Biochemist: The target is an SRPBCC family protein from Actinomycetes, possibly a single domain of it.

Target sequence: MVYNMHERVVPASPERVWDLLMGLGGEGDRLWPQEKGRFHLPEGVRPGAPVEHDPMRYTVGAVEPHRRIWFDTEEMTGGHGFTLRPVEGGTLVRHEIKGRTTGLFRLLWPVLIRWQHDAVLERLLDNLEREARRVGAG

Starting 65-residue minibinder: SPEEIQRRRMRATYGRAKRVVERIEELEAEGEEAGHGEEIEELEEELLILLLILIHKMKKYFGFN

Computed backbone of the complex, before any changes:
Amino acid sequence: MVYNMHERVVPASPERVWDLLMGLGGEGDRLWPQEKGRFHLPEGVRPGAPVEHDPMRYTVGAVEPHRRIWFDTEEMTGGHGFTLRPVEGGTLVRHEIKGRTTGLFRLLWPVLIRWQHDAVLERLLDNLEREARRVGAG
Amino acid sequence: SPEEIQRRRMRATYGRAKRVVERIEELEAEGEEAGHGEEIEELEEELLILLLILIHKMKKYFGFN
Repeated sequence: MVYNMHERVVPASPERVWDLLMGLGGEGDRLWPQEKGRFHLPEGVRPGAPVEHDPMRYTVGAVEPHRRIWFDTEEMTGGHGFTLRPVEGGTLVRHEIKGRTTGLFRLLWPVLIRWQHDAVLERLLDNLEREARRVGAG
Repeated sequence: SPEEIQRRRMRATYGRAKRVVERIEELEAEGEEAGHGEEIEELEEELLILLLILIHKMKKYFGFN
């Protein structure tokens, strides 16, 4: 069983944060740290759409506007994704990985993938907070 | 491009390692009485080599120093 969580209170509405997240993996992506490898959604953030995150590939699962984006992967029985909750001061943005890992992912998680993931997620949340402030009272 | 070739090679090694792990798991699921001990040991030796190669390629691709 793997559980991993990163969160940040971002000073913007859930609708605003959602707009930024919907750009993930596309031409207008301002969130993914480009030096950390390729993250690409050729069909956008839509239920069933492919996600290219080499060496892994997975699928967009649930998309609940302004509330939740989930990703399904064969690497675990659960998955991972973002949830948004309105709070004092803005939006609590949480990214979680949850499930029983299988196969090769189980071996690679503790020695490599977790460290890469943690670095990526903290940078993504930094970028999200920065971008939310730039678009301010829009 | 060099980055695209690097990415493809990393994916290929990942896929191969994944299949070796899956094969080991299949054999283990059959139990000790099935007599797969030698095959599992050979696959585990191959897996170790693949993991070293894969970790090296992943570190290079993701920019670890």

What is the site like?

Structural biologist: It spans helices, strands and loops, mixing hydrophobic residues with charged and polar ones. The binder meets it with two helices and a C-terminal tail. All structures and binding outcomes here are computational estimates, not measurements.

Biochemist: What does lysine 18 to valine do in the binder's first helix?

Structural biologist: Computed binding goes down sharply. Lys18 forms salt bridges with the target's Glu74 and Glu75, which valine cannot make. That may be the cause, though the mutant cannot be placed reliably.

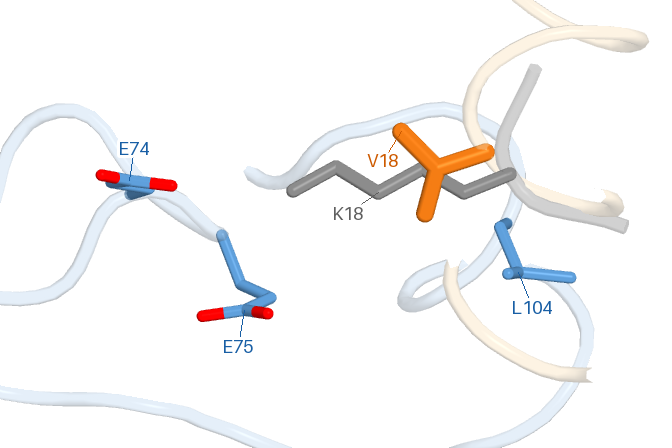
Lysine 18 to valine near Glu74, Glu75 and Leu104, with the old side chain gray, the new orange and target residues blue. Throughout, dashed lines are the polar contacts of just the one model drawn; only those that persist from model to model count as bonds in the text.

Biochemist: And leucine 47 to tyrosine, in the second helix?

Structural biologist: It is predicted to bind far worse than the start. Leu47 only grazes the target's Leu107, and the mutant's position is uncertain, so the contacts offer no explanation.

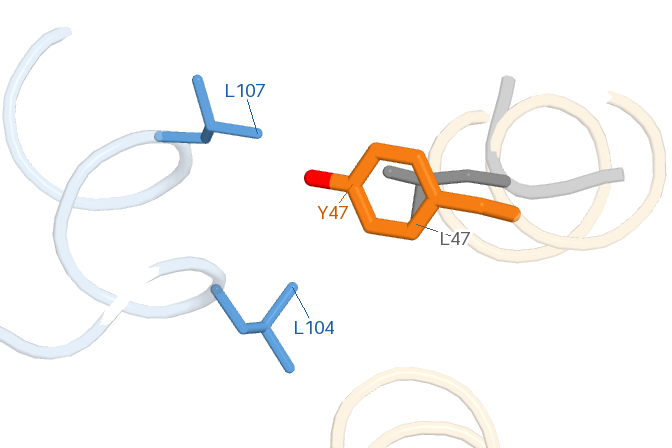
Leucine 47 to tyrosine near target Leu104 and Leu107.

Biochemist: What about leucine 47 to valine?

Structural biologist: That is predicted to weaken binding. Val47 makes no lasting target contact, and the binder's Val21 loses its packing against target Leu104. Leucine may fit here better than either a larger or a smaller residue.

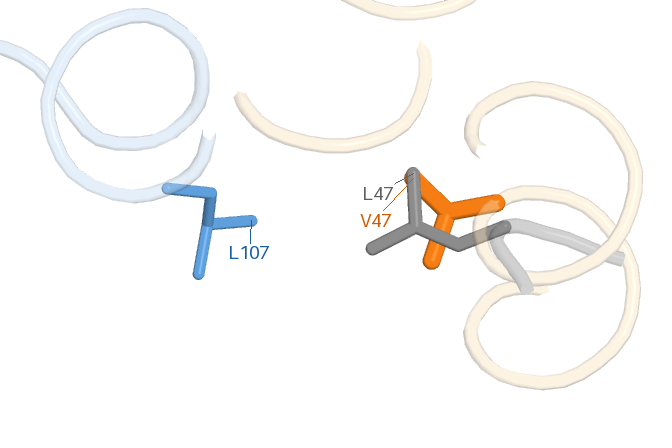
Leucine 47 to valine near target Leu107.

Biochemist: How does asparagine 65 to leucine fare, at the tail's tip?

Structural biologist: Computed binding goes up, making this the best design so far. Asn65 has no stable partner, whereas Leu65 nestles among the target's Trp32, Phe39, Phe71 and Phe82, and its backbone hydrogen-bonds to His95. The binder also shifts, bringing its Phe62 against target Pro55 and Met56. Burying a hydrophobic side chain among aromatic rings probably drives the gain.

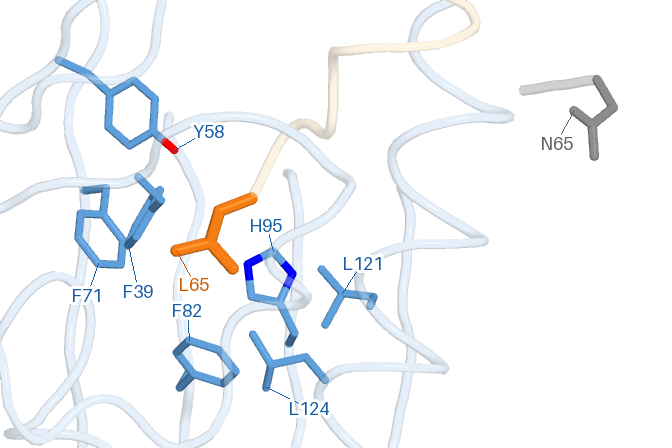
Asparagine 65 to leucine near target Phe39, Phe71, Phe82 and His95, with the old binder laid onto the new pose.

Biochemist: With Leu65 kept, what about phenylalanine 62 to isoleucine?

Structural biologist: The mutation is predicted to diminish binding. Phe62 rests against the target's Pro55, Met56 and Ile113, while isoleucine meets polar Gln116 instead. The binder's Leu65 also loses target Phe71 and Phe82, suggesting that the ring helps seat the tail.

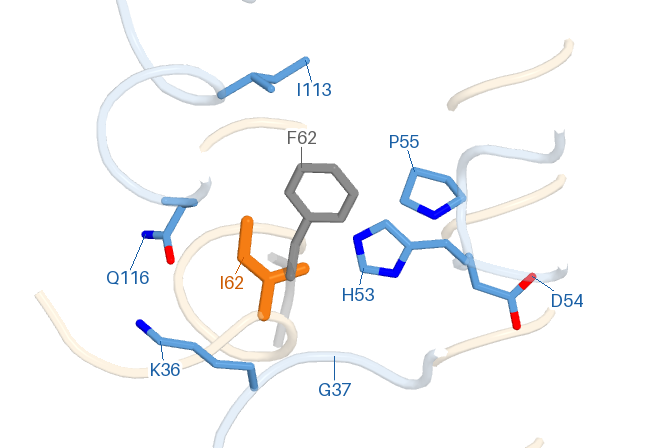
Phenylalanine 62 to isoleucine near target Pro55, Ile113 and Gln116.

Biochemist: And lysine 59 to proline, late in the second helix?

Structural biologist: It is predicted to strengthen binding and is carried forward. Lys59's backbone hydrogen bond to target Gln116 gives way to proline resting against that residue. The binder's Ile55 and Phe62 pick up target Val111 and Leu112, respectively, although its Tyr14 loses a hydrogen bond to target Glu75. Proline's rigidity may help steer the tail.

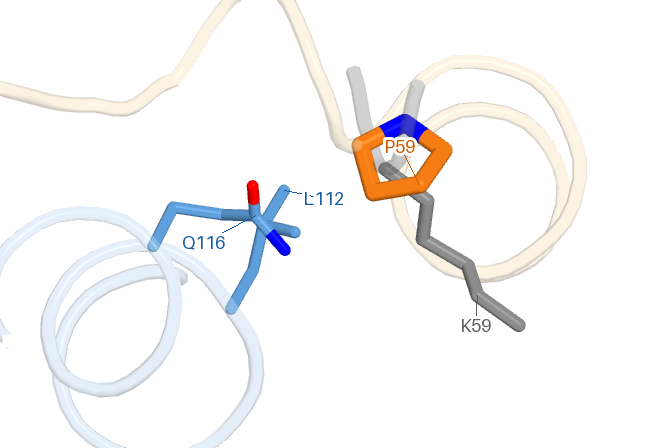
Lysine 59 to proline near target Leu112 and Gln116.

Biochemist: What happens with arginine 11 to glutamate plus glutamate 25 to tryptophan?

Structural biologist: Computed binding falls far below that of the best design so far. Arg11's salt bridge with target Asp54 becomes an encounter between negative charges, while Trp25 leans on target Gly103. Repulsion is a plausible cause, but the two mutations' effects cannot be separated.

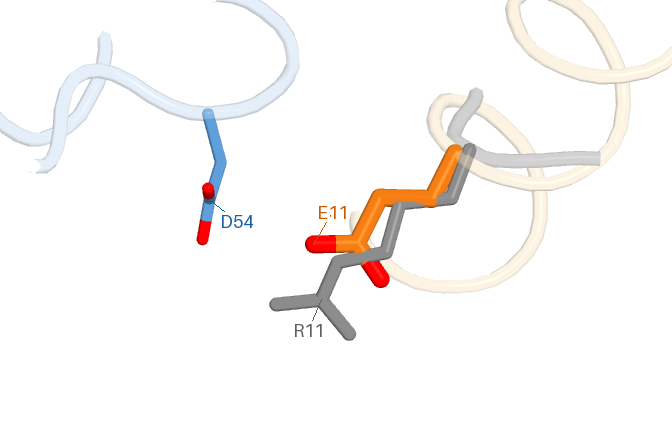
Arginine 11 to glutamate near target Asp54.

Biochemist: And tyrosine 14 to phenylalanine with glutamate 25 to isoleucine?

Structural biologist: This pair is predicted to bind much worse. Phe14 keeps the target's Pro55 and Leu104 and adds Met56, while Ile25 gives up a faint touch on Gly103. The binder's Met10 comes away from target Asp54 and Pro55, but these changes do not clearly explain so large a drop.

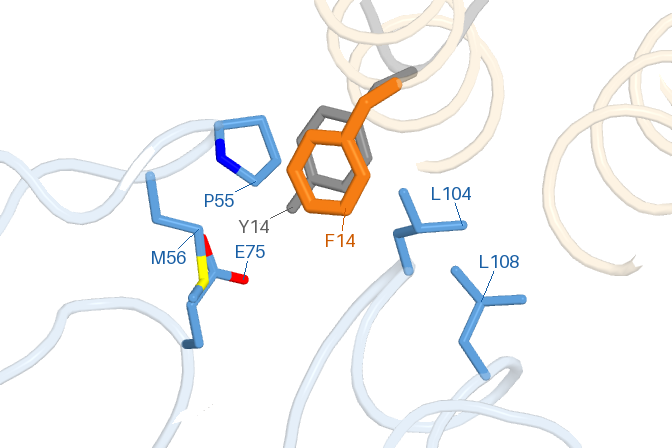
Tyrosine 14 to phenylalanine near target Pro55, Met56 and Leu104.

Biochemist: What does leucine 65 to proline do?

Structural biologist: It is predicted to weaken binding greatly. Proline retains the target's Trp32, Phe39 and Tyr58, but loses Phe71, Phe82 and a backbone hydrogen bond to Tyr58. Its compact ring seems too short to fill the pocket.

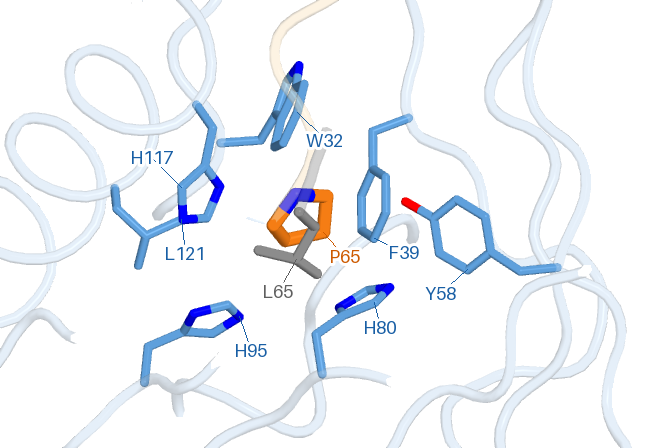
Leucine 65 to proline near target Trp32, Phe39 and Tyr58.

Biochemist: And phenylalanine 62 to arginine with phenylalanine 64 to glutamine?

Structural biologist: The mutant is predicted to bind far worse than the best design so far, and where it sits is unclear. Phe62 covers the target's Pro55, Leu112 and Ile113, while Phe64 occupies a pocket lined by target residues including Met56, Tyr58, Ile97 and Phe105. Charged or polar replacements probably suit neither surface.

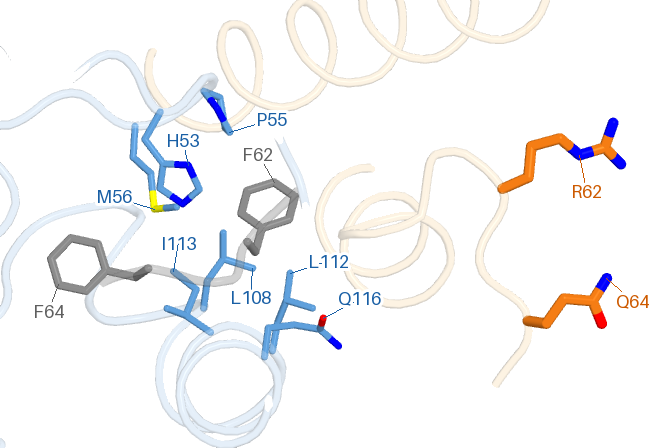
Phenylalanine 64 to glutamine and phenylalanine 62 to arginine near target Pro55, Met56 and Ile113, with the mutant laid onto the earlier pose.

Biochemist: How about glycine 63 to leucine, within the tail?

Structural biologist: Computed binding drops steeply. Leucine keeps the backbone hydrogen bond to the target's His53 and adds packing against Trp32, Lys36, Gln116 and Val120. However, the binder's Phe62 loses target Ile113, and its Phe64 loses target Thr73. The added bulk may unseat both neighbors.

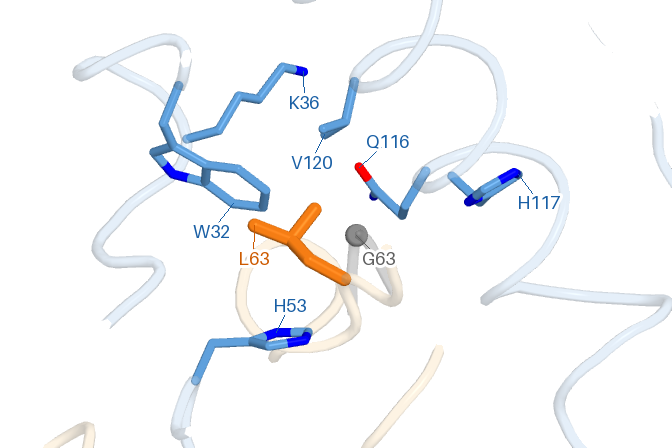
Glycine 63 to leucine near target Trp32, Lys36, Gln116 and Val120.

Biochemist: What about glycine 15 to phenylalanine with leucine 51 to isoleucine?

Structural biologist: Together they are predicted to boost binding, and both join the best design so far. Gly15, in the first helix, has no steady partner, while Phe15 lies against target Pro55, a favorable ring-on-ring pairing. Ile51, in the second, keeps leucine's contact with target Leu108, and the binder's Arg7 gains a salt bridge to target Asp54. Neither mutation can be credited alone.

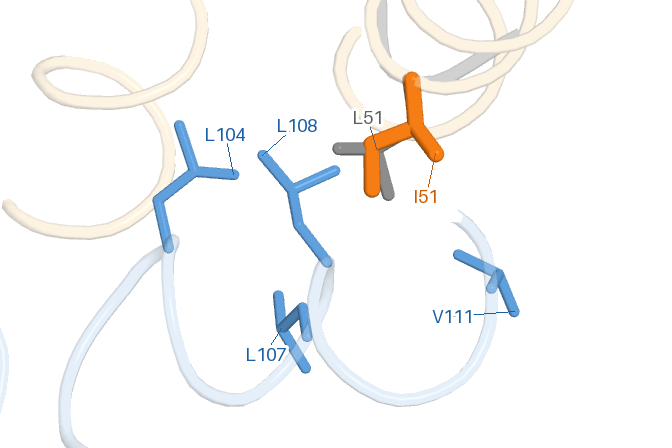
Leucine 51 to isoleucine near target Leu104, Leu107, Leu108 and Val111.

Biochemist: And lysine 60 to glutamine, near the second helix's end?

Structural biologist: Computed binding stays about level, and Lys60 remains. In the mutant, its backbone hydrogen bond with target Gly37 gives way to glancing contacts, while the binder's Lys18 gains a salt bridge to target Glu75, perhaps compensating.

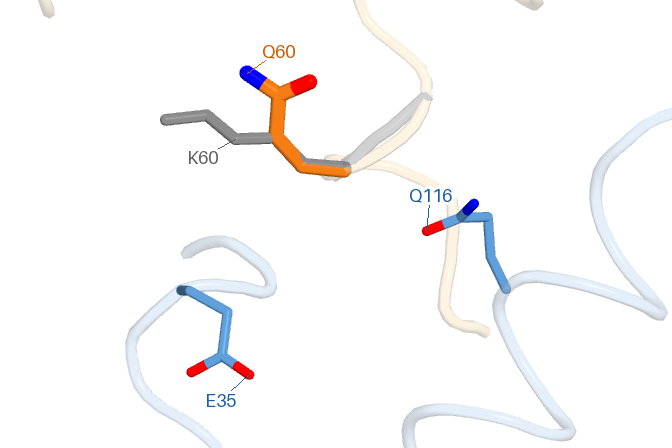
Lysine 60 to glutamine near target Glu35 and Gln116.

Biochemist: What about phenylalanine 62 to aspartate with leucine 65 to serine?

Structural biologist: That mutant is predicted to bind far worse and has no dependable placement. Small polar groups probably cannot replace Phe62 against the target's Pro55, Leu112 and Ile113, or the binder's Leu65 in the aromatic pocket.

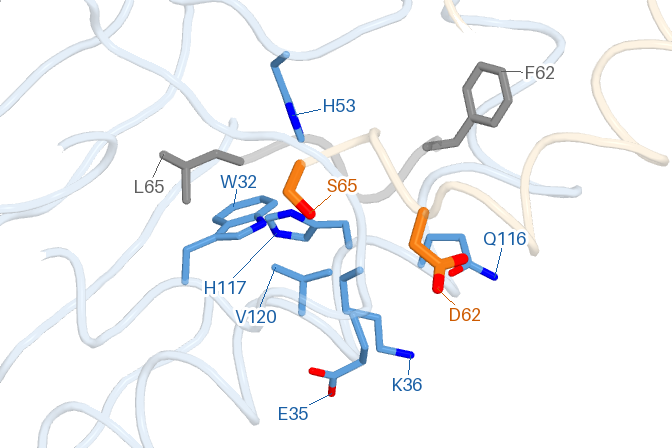
Leucine 65 to serine and phenylalanine 62 to aspartate, with target Trp32, His53 and Gln116.

Biochemist: And isoleucine 51 to lysine with phenylalanine 62 to leucine?

Structural biologist: They are predicted to diminish binding severely. Lys51 loses the hydrophobic contact with target Leu108, while Leu62 keeps phenylalanine's partners with a smaller side chain. The binder's Tyr14 also leaves Leu108. Either mutation could be responsible.

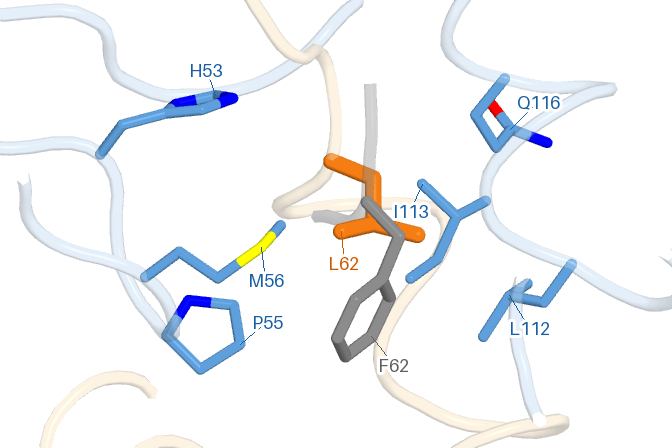
Phenylalanine 62 to leucine near target Pro55, Leu112 and Ile113.

Biochemist: What follows from glycine 63 to threonine with phenylalanine 64 to arginine?

Structural biologist: Computed binding goes far down. Thr63 rests on target Lys36, but Arg64 merely brushes target Glu35, abandoning phenylalanine's pocket. That largely hydrophobic space probably disfavors a charge, though losing glycine may also hurt.

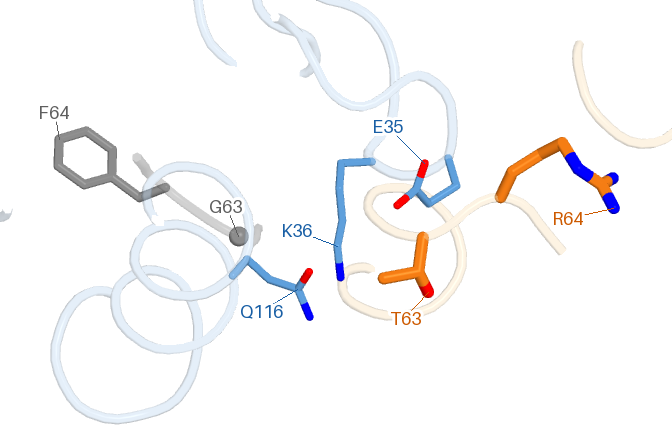
Phenylalanine 64 to arginine and glycine 63 to threonine near target Glu35, Lys36 and Gln116, with the old binder laid onto the new pose.

Biochemist: And leucine 65 to lysine?

Structural biologist: It is predicted to weaken binding drastically, leaving no trustworthy pose. Taking leucine's place among the target's aromatic rings would bury a charge, which is probably too costly.

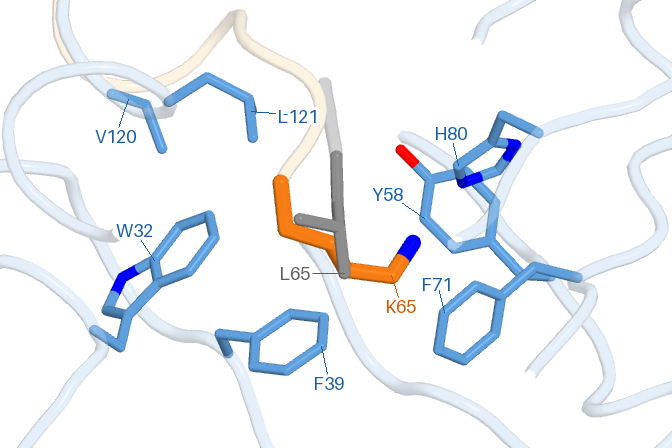
Leucine 65 to lysine, with target Trp32, Phe39, Tyr58 and Phe71.

Biochemist: Which design is best overall?

Structural biologist: The one combining asparagine 65 to leucine, lysine 59 to proline, glycine 15 to phenylalanine and leucine 51 to isoleucine. It is predicted to bind far better than the start, with a confidently modelled interface.

Final sequence: SPEEIQRRRMRATYFRAKRVVERIEELEAEGEEAGHGEEIEELEEELLILILILIHKMPKYFGFL

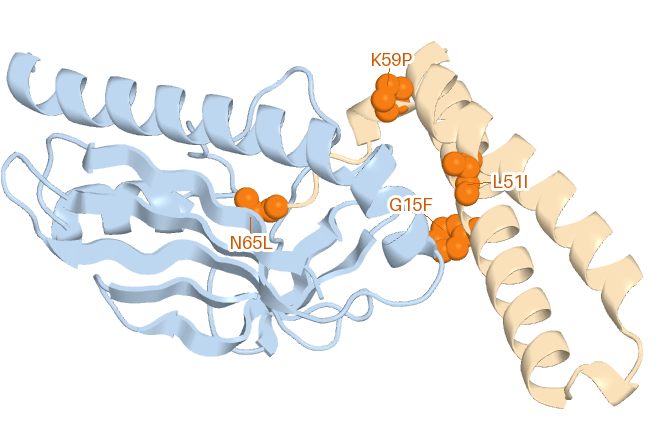
The final complex, with the target pale blue, the binder pale orange and side chains that differ from the start as orange spheres.

Biochemist: What does this target want from a binder?

Structural biologist: The predictions favor a hydrophobic tail, with Phe62 against the target's Pro55, Leu112 and Ile113, the binder's Phe64 in a largely hydrophobic pocket, and its Leu65 reaching target Phe71 and Phe82. On the binder's helices, they favor Arg7 and Arg11 beside target Asp54, and hydrophobic residues against target Pro55, Leu104 and Leu108. They also favor keeping the binder's Lys18, Leu47 and Pro59.

Biochemist: And what should a design avoid?

Structural biologist: The predictions disfavor charged, polar or smaller replacements for the tail's hydrophobic residues at 62, 64 and 65, added bulk at 63, and probably a negative charge facing target Asp54.